Mutating a nanobody against acyl carrier protein AcpP

Target, AcpP: MSDIAERVKKIVIDHLGVDAEKVSEGASFIDDLGADSLDTVELVMAFEEEFGVEIPDDAADSILTVGDAVKFIEKAQA

Starting nanobody, numbered sequentially rather than by an antibody scheme: QVKLEESGGGLVQAGGSLRLSCAASERSVSTKVMAWFRQAPGAEREFVAVISRSGGTKYYADSVKGRFTISRDNAKVTVYLQMNNLKREDTAVYFCAVAAPVRHLDLPERYEYWGQGTQVTVSS

In silico complex, binder last:
Amino acid sequence: MSDIAERVKKIVIDHLGVDAEKVSEGASFIDDLGADSLDTVELVMAFEEEFGVEIPDDAADSILTVGDAVKFIEKAQA
Amino acid sequence: QVKLEESGGGLVQAGGSLRLSCAASERSVSTKVMAWFRQAPGAEREFVAVISRSGGTKYYADSVKGRFTISRDNAKVTVYLQMNNLKREDTAVYFCAVAAPVRHLDLPERYEYWGQGTQVTVSS
């Protein structure tokens, strides 16, 4: 698991209070991990803070799964 | 120390509009999540809206959704609240605040720094 993926997973586990084994790259924040609308907003904000990236509104709309978040952050930091 | 100064409040008739501003003393605020809260006399502070550090993500209380818009200009280190179709129940002192941890952003205890507030009064 990449450093980015591991850090994303930790944020998601801590924020949503879910079991680590549920936090796969394909896991949907809302559908699989039980996030509500405020949770998803807070996750995006937490990712911006942790990784020092800017996530514009159109990109935030596309971040629906753990893998989506990881891919965006990898590209933004590259 | 971060200092926040709200402005733009005043007396307005129901149905009217106001735009609030929150100017920060420190450049570092442009890297922080910011929110607006409000407090009516005798009530607890109520969450209004929150905006991400980039301005790309926003969240609103149900009572203001569709009427209020939060925005920011990080070059000016300023956050705005555009309030349209104002109602008497919107009467309150409006506070801006800086979040430290990005968790439970609708709770006032998650915010480190607060402005002194600006009064909004909506008349019939």

All structures and binding outcomes here are computed predictions, untested by experiment.

1. What does Val33→Pro/Thr57→Val do to the starting nanobody?

Result: The variant scores above the start and becomes the incumbent. Pro33 in CDR1 lies against target Met45, as valine did. In CDR2, Val57 keeps target Val41 and Val44 but leaves Met45. Trading a hydroxyl for a methyl may suit this nonpolar patch, though either mutation could be responsible.

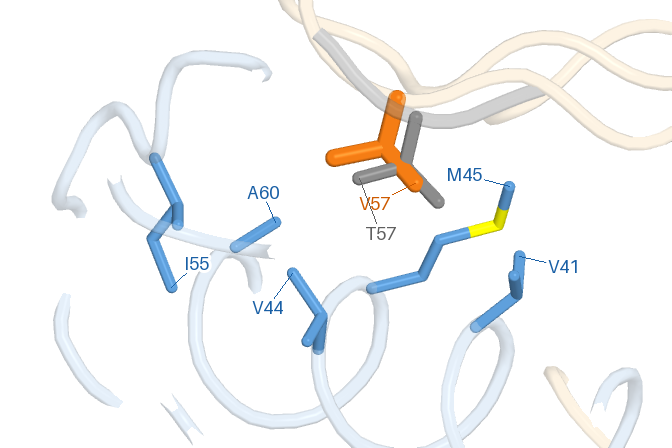
Thr57→Val near target Val41, Val44 and Met45, with the old side chain gray, the new one orange and target residues blue. Dashes in these pictures mark polar contacts in a single prediction; a bond that most other predictions lack is treated as absent in the text.

2. How does Ser30→Ile/Ser54→Thr/Lys58→Arg fare?

Result: It is predicted to bind more weakly than the incumbent. Binder residue 30 has no lasting target contact, and Thr54 preserves serine's hydrogen bond to target Glu48 and packing against Glu54. Where Lys58 grazed target Val41, Arg58 forms a salt bridge with target Asp57, which is not enough to carry the set.

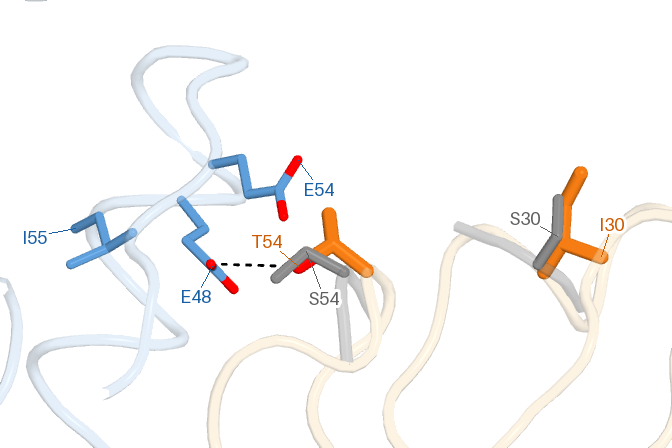
Ser54→Thr and Ser30→Ile, with target Glu48, Glu54 and Ile55.

3. What about just Ser30→Ile/Ser54→Thr?

Result: This pair also scores below the incumbent. Ile30 finds no steady partner and Thr54 retains target Glu48 and Glu54, so the contacts do not explain the decline.

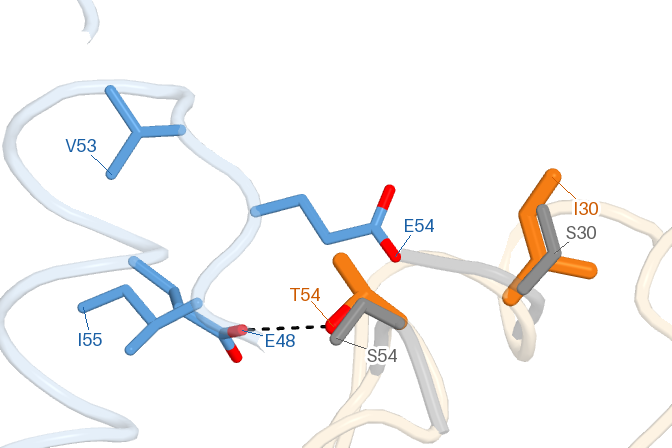
Ser54→Thr and Ser30→Ile, with target Glu48, Val53, Glu54 and Ile55.

4. What follows from Arg53→Ser/Ser54→Thr/Val57→Thr?

Result: A weaker binder is expected. Arg53 rested against target Glu48 and hydrogen-bonded to its backbone, and the short serine does neither. Thr54 keeps its partners, while Thr57 holds target Val41 and Val44 and adds a hydrogen bond to the Ile55 backbone. Losing arginine's reach is one plausible cost.

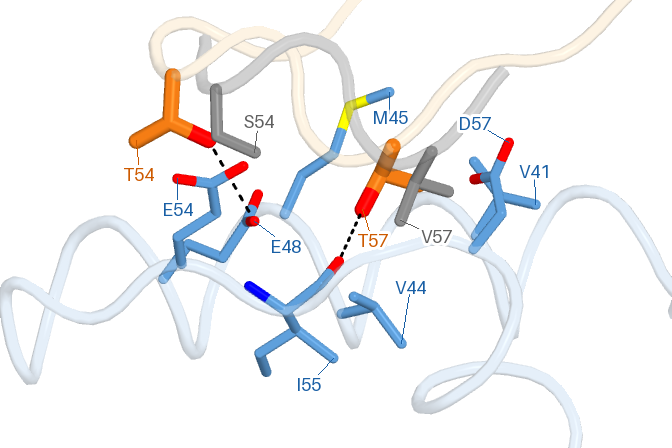
Val57→Thr and Ser54→Thr, with target Val41, Val44, Glu48 and Ile55.

5. What happens with Leu105→Ile?

Result: The variant scores far below the incumbent. Leu105 in CDR3 lay against target Glu42 and hydrogen-bonded to it through its own backbone. With isoleucine, the nanobody cannot be placed reliably on AcpP. Branching closer to the main chain may disturb the loop's fit.

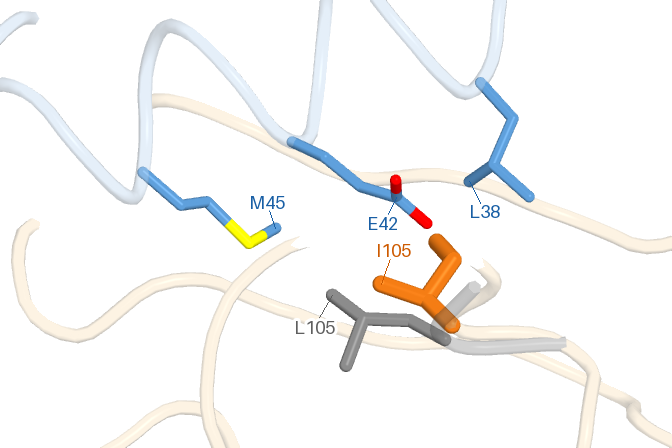
Leu105→Ile, overlaid on the incumbent's pose, with target Leu38, Glu42 and Met45.

6. How does Val102→Asn/Arg103→Lys/Leu105→Lys compare?

Result: It is predicted to bind more weakly. Val102 packed against target Glu42 and Met45 and made a backbone hydrogen bond to His15, whereas Asn102 merely brushes His15. Lys103 stays on target His15 and adds bonds to the Asp14 and His15 backbones, and Lys105 retains Glu42. Binder Ser54 gains a bond to target Ile55, but binder Gly56 loses one to target Asp57. The added polar contacts may not repay the lost packing.

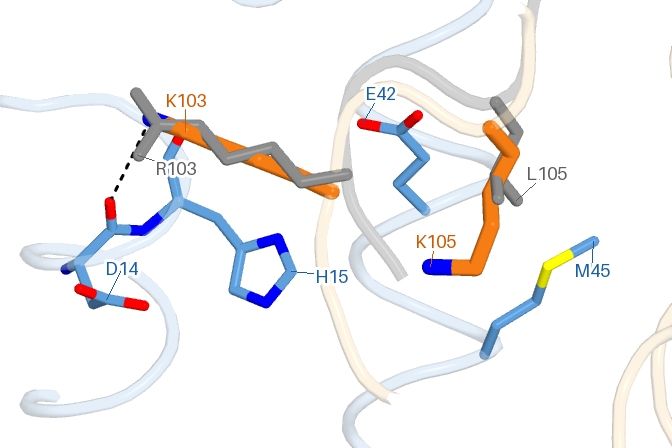
Arg103→Lys and Leu105→Lys, with target Asp14, His15, Glu42 and Met45.

7. What does Ser28→Thr/Ser54→Thr/Pro101→Thr do?

Result: Expected to be a stronger binder, this variant becomes the incumbent. Binder residues 28 and 101 make no steady target contact before or after, and Thr54 keeps serine's partners. Binder Val102 shifts its packing from target Glu42 to Ala46. Removing the neighboring proline may let CDR3 settle differently, but that mutation is not tested alone.

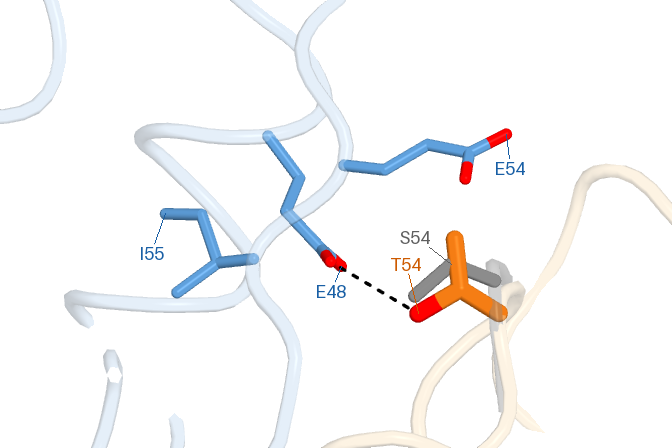
Ser54→Thr, with target Glu48, Glu54 and Ile55.

8. Where does Ser52→Asn/Val102→Ile land?

Result: It scores below the incumbent. Asn52 stays against target Met45 and gains a hydrogen bond to Glu48, while binder Thr54 loses its own, suggesting competition for one partner. Ile102 keeps target Met45 but exchanges Ala46 for Glu42, perhaps fitting less neatly than valine.

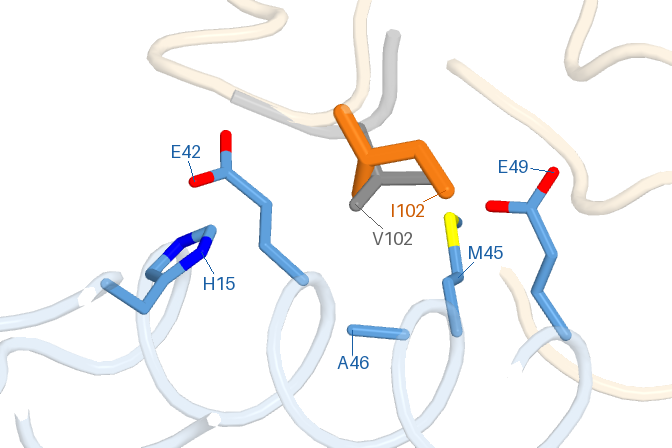
Val102→Ile, with target Glu42, Met45 and Ala46.

9. What comes of Lys58→Arg/Arg103→Lys/Arg110→Asn?

Result: The variant is predicted to bind more tightly, and all three mutations carry forward. Arg58 only grazes target Val41, as lysine did, with no salt bridge this time. Lys103 keeps target His15 and the bond to the Asp14 backbone, but stops packing against Asp14. Neither residue at binder position 110 steadily engages the target. These contacts leave the gain unexplained.

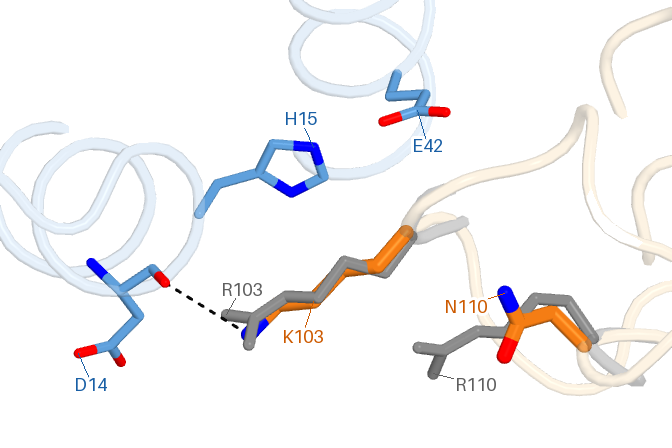
Arg103→Lys and Arg110→Asn, with target Asp14, His15 and Glu42.

10. What is the effect of Thr54→Ser?

Result: The reversion scores above the incumbent and replaces it. Serine makes the same contacts with target Glu48 and Glu54, although binder Arg53 loses hydrogen bonds to the backbones of target Glu48 and Val53. Threonine's extra methyl may be awkward here, which suggests that variant 7 owed its gain to one or both of its other mutations.

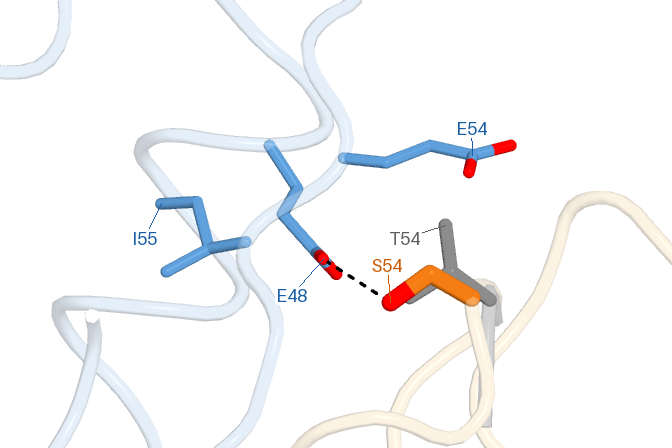
Thr54→Ser, with target Glu48, Glu54 and Ile55.

11. How does Ser52→Val/Val102→Tyr/Leu105→Lys fare?

Result: It is expected to be a much weaker binder. All three original residues packed against target Met45, and the variant has no trustworthy bound arrangement. Changing size and polarity together around that methionine may spoil the fit, but no single mutation can be blamed.

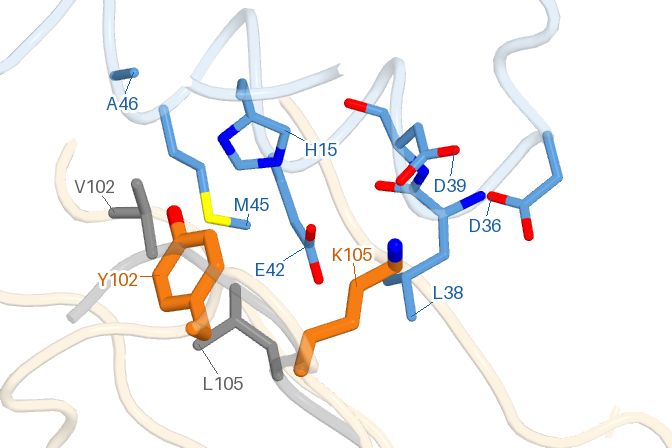
Val102→Tyr and Leu105→Lys, overlaid on the incumbent's pose, with target Leu38, Glu42, Met45 and Ala46.

12. What about Ser54→Asp/Gly56→Phe/Val102→Asn?

Result: This set scores far below the incumbent. Asp54 replaces a hydrogen bond to target Glu48 with a nearby negative charge, probably causing repulsion, and binder Arg53 also leaves Glu48. Phe56 rests on target Pro56 but lacks glycine's backbone-to-backbone bond with target Asp57. Asn102 keeps target Met45 and Ala46 and adds a bond to Glu49, without rescuing the variant.

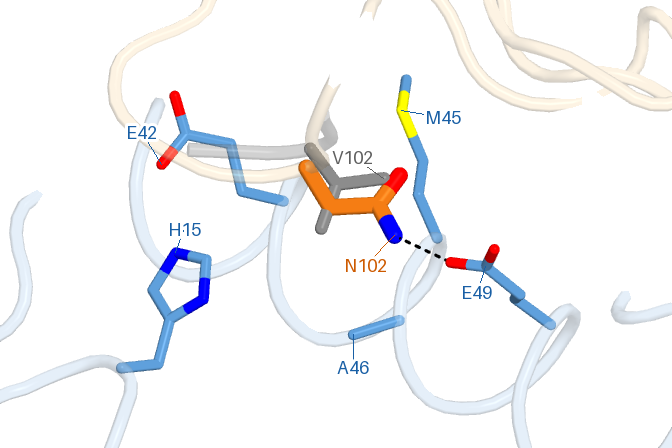
Val102→Asn, with target Met45, Ala46 and Glu49.

13. What happens with Val102→Tyr/Lys103→Ser?

Result: Weaker binding is predicted. Tyr102 retains target Met45 and Ala46 and hydrogen-bonds to Glu49, which also gains a salt bridge from binder Arg53. However, Ser103 only skims target His15, where lysine packed, and binder Leu105 loses Met45. That packing may matter more than the new polar links.

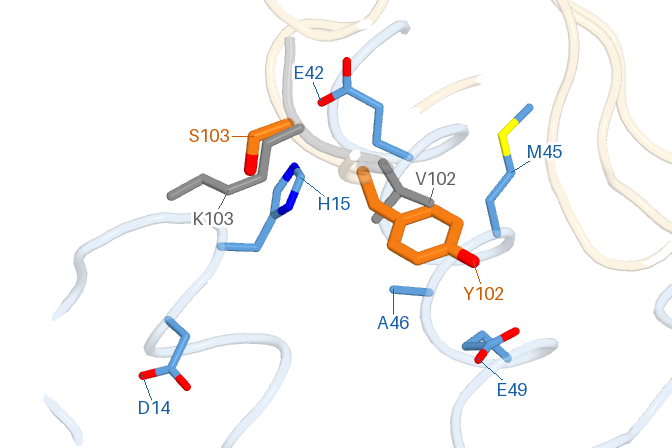
Val102→Tyr and Lys103→Ser, with target His15, Met45, Ala46 and Glu49.

14. How does Val102→Leu/Lys103→Leu compare?

Result: It scores below the incumbent. Leu102 still meets target Met45 and Ala46, and Leu103 still meets His15, so the contacts offer no clear cause. Extra bulk at 102 or the loss of a positive charge near an acidic surface could contribute.

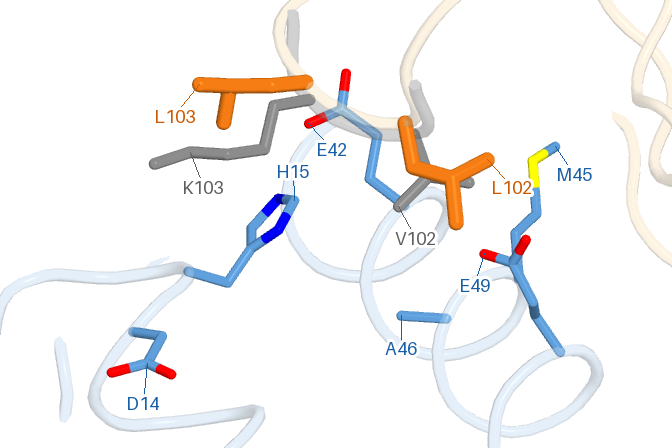
Val102→Leu and Lys103→Leu, with target Asp14, His15, Met45 and Ala46.

15. What does Ile51→Val/Val102→Asp/Leu105→Lys do?

Result: The variant is predicted to bind far more weakly. Asp102 gives up packing against target Met45 and Ala46 and brings a like charge near Glu49, a likely penalty. Lys105 holds target Glu42 but loses Met45, which binder residue 51 only brushes in either form.

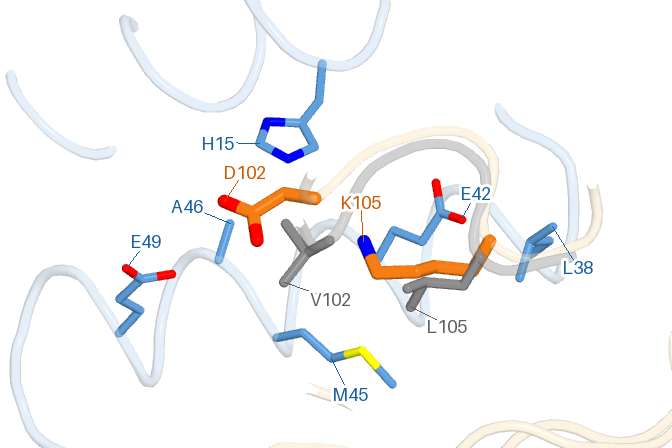
Val102→Asp and Leu105→Lys, with target Glu42, Met45, Ala46 and Glu49.

16. What is the effect of Ser54→Gln?

Result: A weaker binder is expected. Gln54 still lies against target Glu54 but loses the hydrogen bond to Glu48, and binder Arg53 no longer packs there. Glutamine is probably too long to place its polar group where serine's hydroxyl sits.

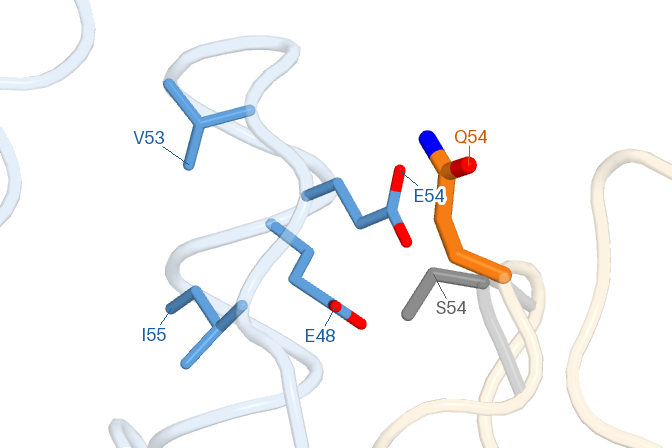
Ser54→Gln, with target Glu48, Val53, Glu54 and Ile55.

The best design overall is variant 10, which scores far above the start and has a confidently predicted interface. It carries Ser28→Thr/Val33→Pro/Thr57→Val/Lys58→Arg/Pro101→Thr/Arg103→Lys/Arg110→Asn.

Final nanobody: QVKLEESGGGLVQAGGSLRLSCAASERTVSTKPMAWFRQAPGAEREFVAVISRSGGVRYYADSVKGRFTISRDNAKVTVYLQMNNLKREDTAVYFCAVAATVKHLDLPENYEYWGQGTQVTVSS

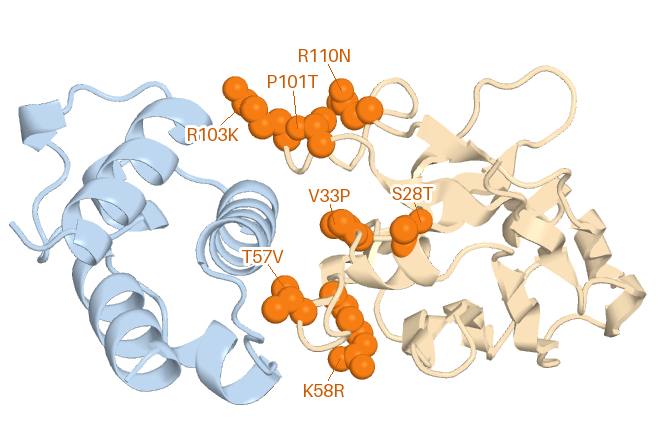
The final complex, with AcpP pale blue, the nanobody pale orange and side chains that differ from the start as orange spheres.

The predictions favor a binder that covers AcpP's nonpolar helical patch and hydrogen-bonds to the acidic residues around it. Binder Pro33, Val50, Ser52, Val102 and Leu105 surround target Met45, while binder Val57, Tyr59 and Asp106 together cover target Ser37, Leu38 and Val41. A compact valine appears best at 102, although its replacements all come with other mutations, and leucine is strongly preferred to isoleucine at 105.

Around that patch, the favored design has a small serine at 54 bonding to target Glu48, and long, basic Arg53 and Lys103 resting on target Glu48 and His15, respectively. Its backbone supplies further hydrogen bonds, from Gly56 to target Asp57 and from His104 and Leu105 to target Glu42. The predictions argue against acidic side chains at binder positions 54 and 102, extra bulk at either, and giving up Met45 packing for new polar contacts.